Mutating an antibody Fv against Lin-28 homolog B

The starting design is an antibody Fv modelled against the RNA-binding protein Lin-28 homolog B. Its heavy chain rests on a patch of aromatic side chains on the target's strands, while its light chain meets charged loops.

Target sequence: VLILSTAFFYVVCTCDEEPFEPILAGSGYCKWFNVRMGFGFISMTSSEGKPVDPPLDVFVHQSKLVMEGFRSLREGEQVEFTFKRSSKGLESLRVTGPGGGPCSGSDRRPKGKAPPLKHHFKGIIDHH

Starting design: VH: EVQLQESGPSLVKPSQTLSLTCSVTGDSWVNFLLSWIRKFPGNKLEYMGYINYNDGTDYHPSLKSRISITRDTSKNQHYLQLSSVTTEDTATYYCANLQPEYWGEGTLVTVSA VL: DIVLTQSPATLSVTPGDSVSLSCRASQSVDDDLHWYQQKSHESPRLLIKYASIRMSGIPSRFSGSGSGTDFTLSINSVETEDFGMYFCQQDDKDHLTFGGGTKLEIK

A model of the two together, with the target as the first chain:
Amino acid sequence: VLILSTAFFYVVCTCDEEPFEPILAGSGYCKWFNVRMGFGFISMTSSEGKPVDPPLDVFVHQSKLVMEGFRSLREGEQVEFTFKRSSKGLESLRVTGPGGGPCSGSDRRPKGKAPPLKHHFKGIIDHH
Amino acid sequence: EVQLQESGPSLVKPSQTLSLTCSVTGDSWVNFLLSWIRKFPGNKLEYMGYINYNDGTDYHPSLKSRISITRDTSKNQHYLQLSSVTTEDTATYYCANLQPEYWGEGTLVTVSA
Amino acid sequence: DIVLTQSPATLSVTPGDSVSLSCRASQSVDDDLHWYQQKSHESPRLLIKYASIRMSGIPSRFSGSGSGTDFTLSINSVETEDFGMYFCQQDDKDHLTFGGGTKLEIK
């Protein structure tokens, strides 16, 4: 118990390194998604199998969407996702359509901005 | 619920820097997506710029040489600085999300000698 | 920048009248045109997004139409709480712009 559990308990109980944030499963629908900026919010209606009422907002970046082609969400689109709490709120980690299939996405496309192939390290890249 | 509130001086002299703070409350990701908009006397609205989820900024070209938008997410605060102001910068200043759907109450700033 | 021209500048009506507010863009913005209401001493409120999609909680007497360069906000049977400023806004191009506004006032 002590030796095998000590490594586990040490990691869980120590406060001097990398706090653990659990990865949770949720579902809901796209609240809005801005294709020019490459991000939006999900209204989460279920977390870990339990209803969420009122829905909670979960941040979604286009890089987390499971789909082919241009990554986006359509307003009202049903989604399933994993998420965690970050210093900035709830953040999605992997987003699919119902049953783990690809997201449907929006018909809108970015206009008048640099191509989405620019480097991703500052908000300027979000001219995307 | 998300709430936005502007604060700062109501009177600034020409050539000085206008500095405003937007305080954000609620559990929304609005802290990732905040813009500044101003309303001139005569009801004209002007979009000034935004700060994005990764601290990148985009400014209206007419203001680019004078404007700075920054934030401190640990304080849930966003900041506007506008340098070298003139009486033509007299306006009500709003912080808002990008769409914008959520707006602050606005703060009137008068630039006068 | 895209210029949005709103007309009329002022519209004086009696409660119960139906009205149309015009917004014309200097070049096509497709359907990336949004409508805001601002009452005295209040912040702007988003009414209609993408030309025709009414926001949740907005009364059904408000409707939007148009695409490209010509857009209309219609208010069917104006109520006393509807008086105030109305702005259109586009985000189709790089820099968001607002129209000059239409003041809806009691006759």

Every structure here is computed, and every effect on binding comes from a calculation rather than an experiment. Binder residues carry H: or L: for the heavy or light chain, target residues have no prefix, and numbering runs sequentially along each chain.

At the start, H:Trp29, H:Phe32, H:Leu33 and H:Tyr53 together cover Phe39, Phe41 and Phe59, and H:Tyr50 lies against Met37. Light-chain aspartates form salt bridges with Arg108 and Lys111, and L:Lys49 pairs with Glu75. Each candidate is built from, and compared with, the best design so far, called the baseline.

Q: Is predicted binding impaired by L:K93E?

A: Not at all; the model has it enhanced. In CDR-L3, L:Lys93 only grazes Arg36, whereas the glutamate makes a backbone hydrogen bond with it. Replacing a positive charge with a negative one near an arginine plausibly helps too. Although L:Asp32 loses its salt bridge to Lys111, this candidate becomes the baseline.

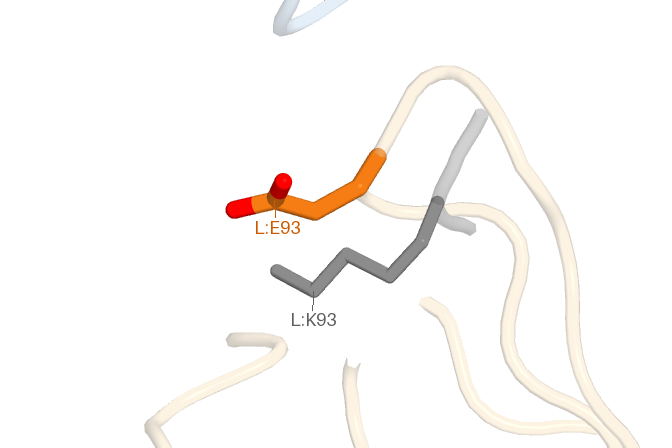
L:K93E, with the old side chain gray and the new one orange; target residues, blue in close-ups, are too distant to be drawn here. The close-ups each come from a single predicted structure, whose polar contacts are dashed; the text counts only contacts that most of the models share.

Q: If we make H:D58Y, do we lose affinity?

A: No, predicted affinity is kept. The pose shifts, but neither side chain at this CDR-H2 position holds a lasting contact with the target. The baseline stays.

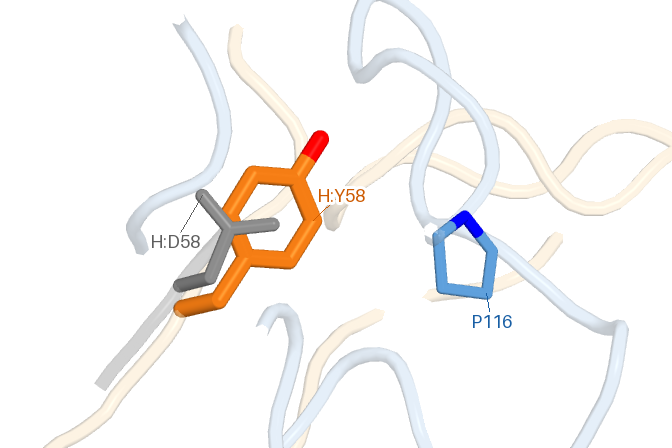
H:D58Y, shown with the target's Pro116.

Q: Suppose H:F32A were introduced. What would happen to binding?

A: Probably little change at all. H:Phe32 in CDR-H1 touches Phe39, Phe41, Phe59 and Lys88. In a shifted pose, alanine retains Phe39 and Phe41, which suggests the ring is dispensable in this setting. The baseline keeps phenylalanine.

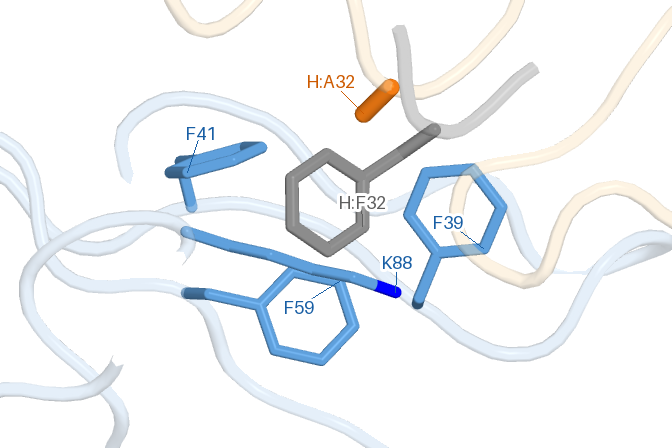
H:F32A, shown with the target's Phe39, Phe41, Phe59 and Lys88.

Q: Is binding impaired by H:L33A?

A: Yes, it is predicted to be impaired. H:Leu33, also in CDR-H1, reaches Met37 and Phe39, but alanine reaches only Phe39. The pose shifts and H:Leu98 comes against Phe39, apparently without making up for the lost hydrophobic bulk. The mutation is dropped.

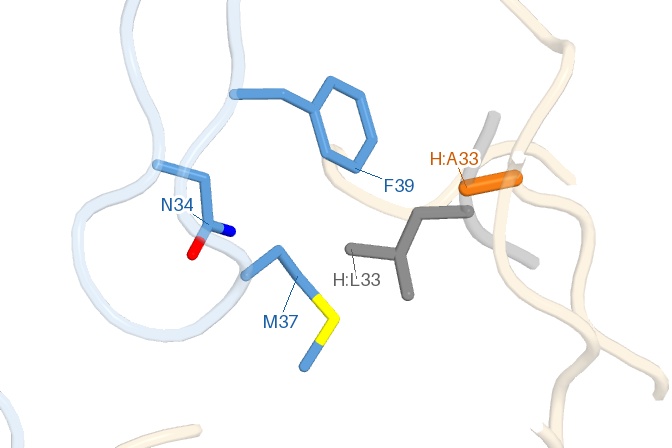
H:L33A, shown with the target's Asn34, Met37 and Phe39.

Q: If we make H:L33F, do we lose affinity?

A: No, we gain a great deal of predicted affinity. Phenylalanine has the same partners as leucine, Met37 and Phe39, but a broad ring may fit better against a methionine and another aromatic ring. The pose also shifts, bringing H:Trp29 against Asp57, H:Asn31 against Lys88 and H:Phe32 against Gly89. This is the new baseline.

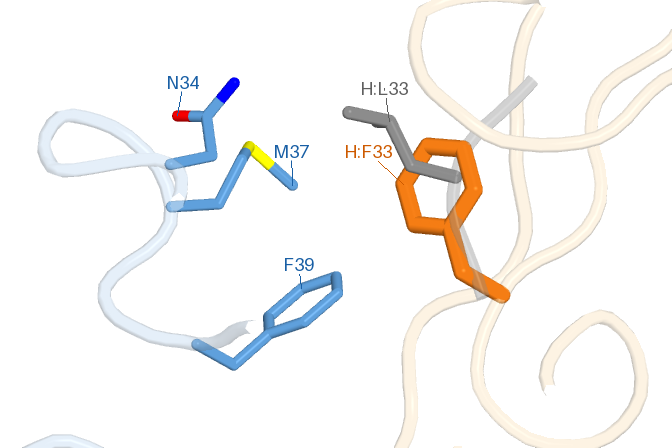
H:L33F, shown with the target's Asn34, Met37 and Phe39.

Q: Suppose H:Y50F were introduced. How would binding respond?

A: It would be expected to weaken. This CDR-H2 ring lies against Met37 with or without its hydroxyl, so its own contacts don't explain the loss. H:Phe33, however, trades Met37 for Trp32, which may be a poorer arrangement. Tyrosine stays.

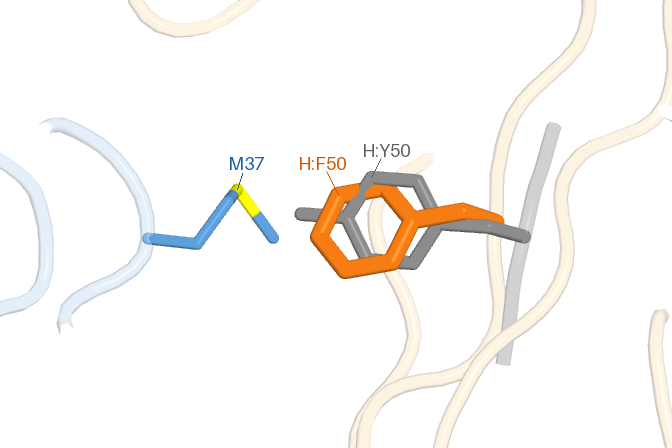
H:Y50F, shown with the target's Met37.

Q: Is binding impaired by H:L98I + L:D32F + L:D92Y?

A: No, it's predicted to be enhanced. In CDR-H3, H:Ile98 keeps leucine's contacts with Trp32, Asn34 and Phe39 and adds Met37. In CDR-L1, L:Phe32 gives up the aspartate's salt bridge to Arg108 and instead lies along Val35, Arg108, Arg109 and Pro110.

Where L:Asp92 only brushes Arg36 and Lys111, L:Tyr92 rests on Pro110 and Lys111 and makes a backbone-to-backbone hydrogen bond with the latter. L:Gln27 also gains a hydrogen bond to Lys111. Rings may suit this basic loop because proline and the long stems of arginine and lysine offer nonpolar surface. No single mutation can take the credit, and all three enter the baseline.

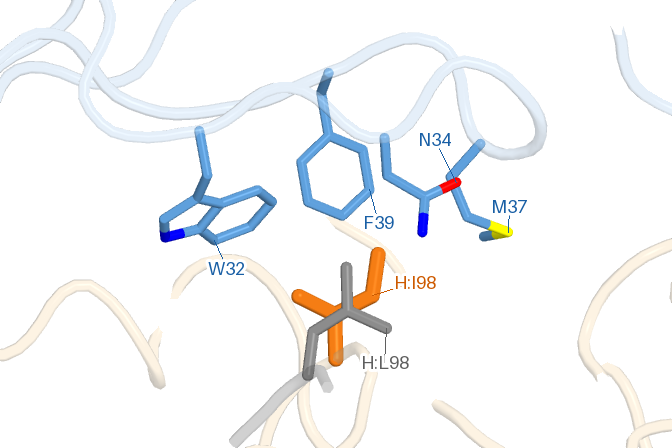
H:L98I, shown with the target's Trp32, Asn34, Met37 and Phe39.

Q: If we make H:F32Y, does affinity fall?

A: No, computed affinity holds. Tyrosine keeps the contacts with Phe41, Phe59, Lys88 and Glu91, loses Gly89 and adds a hydrogen bond to Glu91. That bond may merely repay the cost of taking polar groups out of water. The baseline is unchanged.

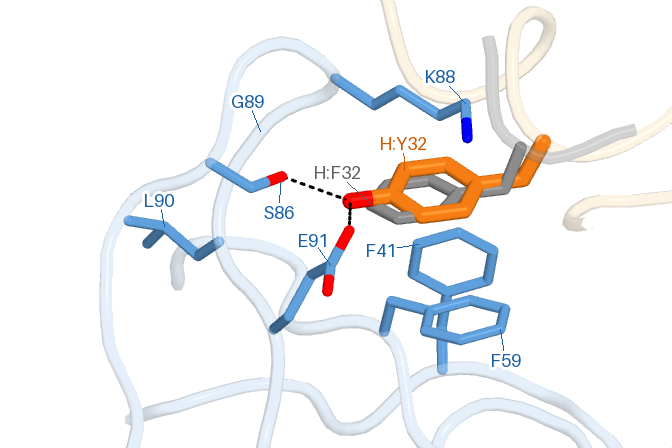
H:F32Y, shown with target residues including Phe41, Phe59, Lys88, Gly89 and Glu91.

Q: Suppose the binder carried H:L34I. What would happen to its binding?

A: Little change is expected. Neither side chain at this CDR-H1 position steadily engages the target. H:Asn31 lets go of Lys88, and H:Phe32 of Phe59 and Gly89, so those contacts seem to carry little weight. Leucine stays.

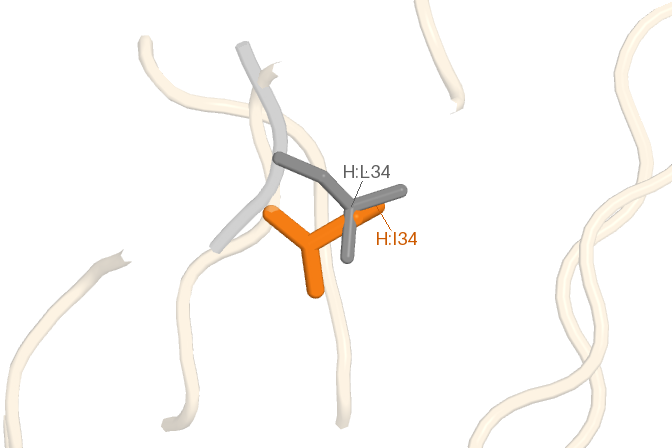
H:L34I, with no target residue close enough to be drawn.

Q: Is binding impaired by H:F33G + H:N52L + L:E93Q?

A: Yes, severely, according to the prediction. Glycine loses the hold that H:Phe33 has on Met37 and Phe39. L:Gln93 still touches Lys111, but a hydrogen bond replaces the salt bridge that glutamate makes in this baseline. In CDR-H2, H:Leu52 settles against Phe39, which asparagine only skims.

Elsewhere, H:Asn31 loses Lys88, H:Phe32 loses Gly89 and H:Ile98 loses Trp32. Removing the ring is a likely contributor, given the earlier result with alanine there, but the three effects cannot be separated. The candidate is discarded.

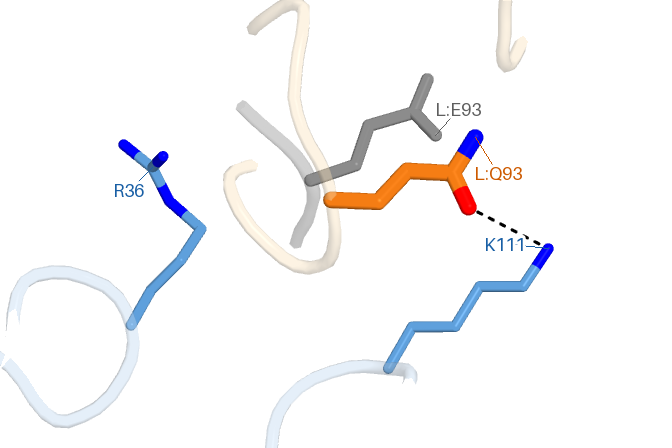
L:E93Q, shown with the target's Arg36 and Lys111.

Q: If we make H:F33Y + H:I98V + L:D91E, do we lose affinity?

A: No, modelled affinity is about the same. H:Tyr33 keeps Phe39 but loses Met37, and the smaller H:Val98 keeps Met37 and Phe39 but loses Trp32 and Asn34. In CDR-L3, the longer L:Glu91 replaces aspartate's backbone hydrogen bond to Arg36 with a salt bridge, and hydrogen-bonds to Asn34.

H:Tyr53 also gains a backbone hydrogen bond to Lys88 and L:Leu96 meets Arg36, while L:Gln27 releases Lys111. Gains and losses may cancel, and none of these mutations is carried forward.

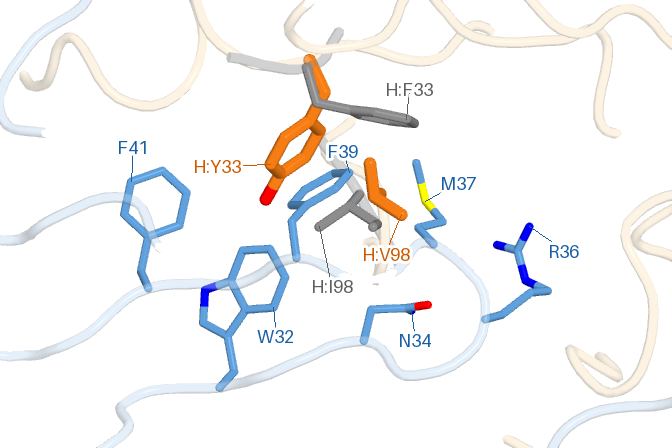
H:I98V + H:F33Y, shown with the target's Trp32, Asn34, Arg36, Met37, Phe39 and Phe41.

Q: Suppose H:S28G were introduced. What would binding do?

A: It is predicted to hardly move. Serine and glycine alike have only a glancing contact with Lys88 from this CDR-H1 position, so there seems little to lose. The baseline stands.

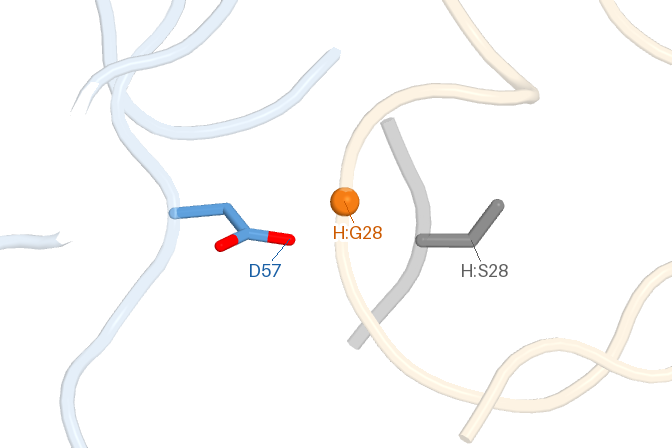
H:S28G, shown with the target's Asp57.

Q: Is binding impaired by H:Y50F on the present baseline?

A: No, in the model it's preserved. Either ring rests on Met37, and this time H:Phe33 does not change partners. That may be why a mutation that was costly in an earlier setting is neutral here. Tyrosine is retained.

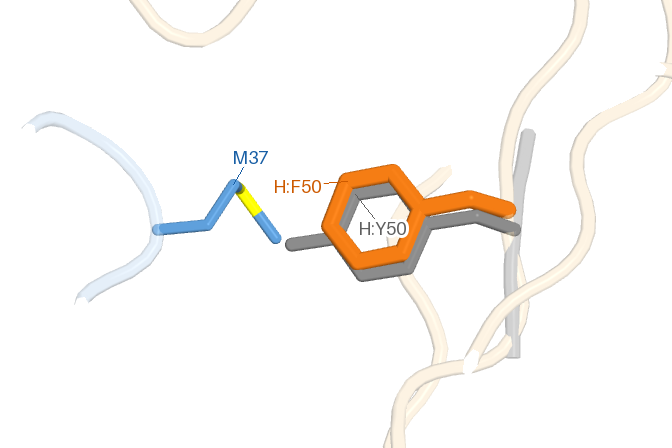
H:Y50F, drawn beside the target's Met37.

Q: If we make H:I98Y, do we lose affinity?

A: No, predicted affinity is kept. Tyrosine still touches Asn34 and Met37, but exchanges isoleucine's contacts with Trp32 and Phe39 for hydrogen bonds to Asn34 and Arg36. L:Tyr50 and L:Asp91 gain hydrogen bonds to Asn34, and H:Tyr53 a backbone one to Lys88. Meanwhile, L:Phe32 and L:Tyr92 lose Pro110, and L:Gln27 loses Lys111. It looks like an even trade of packing for polar contacts, and isoleucine stays.

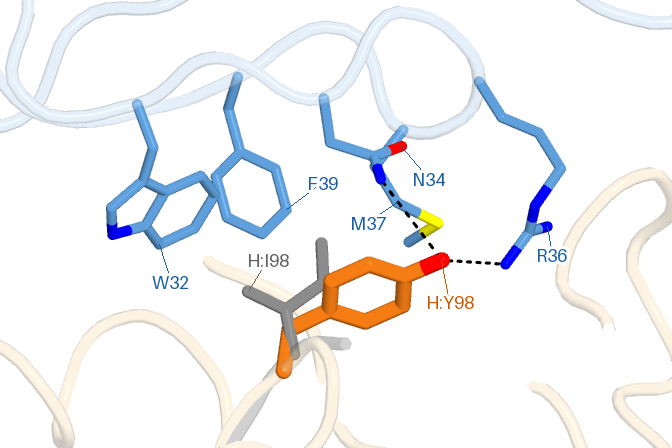
H:I98Y, shown with the target's Trp32, Asn34, Arg36, Met37 and Phe39.

The best design overall carries H:L33F + H:L98I + L:D32F + L:D92Y + L:K93E. It is predicted to bind far better than the starting design, and its interface is modelled with confidence.

Final design: VH: EVQLQESGPSLVKPSQTLSLTCSVTGDSWVNFFLSWIRKFPGNKLEYMGYINYNDGTDYHPSLKSRISITRDTSKNQHYLQLSSVTTEDTATYYCANIQPEYWGEGTLVTVSA VL: DIVLTQSPATLSVTPGDSVSLSCRASQSVDDFLHWYQQKSHESPRLLIKYASIRMSGIPSRFSGSGSGTDFTLSINSVETEDFGMYFCQQDYEDHLTFGGGTKLEIK

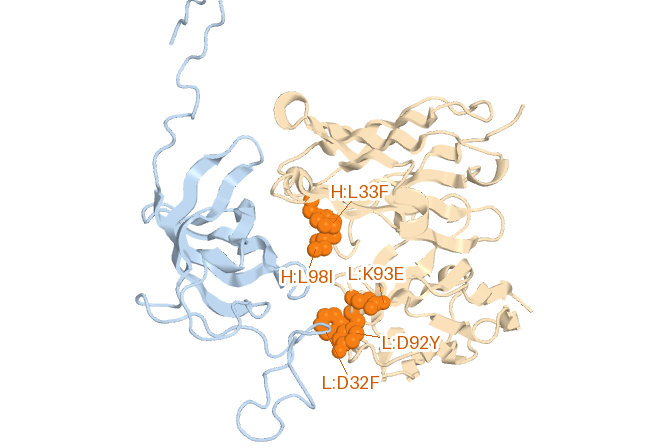
The whole final complex, with the target pale blue, the binder pale orange and side chains that differ from the start as orange spheres.

So what does this target want? The predictions most clearly favor a large hydrophobic side chain at H:33 against Met37 and Phe39, where phenylalanine beats leucine and leucine beats alanine. Around it, H:Tyr50, H:Tyr53 and H:Ile98 cover the same patch, although H:98 tolerates alternatives, as does H:32.

On the light chain, the predictions favor glutamate over lysine at L:93, facing the basic loops. They also favor aromatic rings at L:32 and L:92 along Arg108 to Lys111, at least in combination with H:Ile98, while L:Asp31 and L:Asp94 supply salt bridges to Arg108 and Arg36.

They argue against a small residue at H:33 or a positive charge at L:93, and show no benefit from removing the hydroxyl of H:Tyr50. The mutations tried at H:28, H:34 and H:58, which scarcely engage the target, bring no predicted gain, and extra hydrogen bonds do not guarantee one.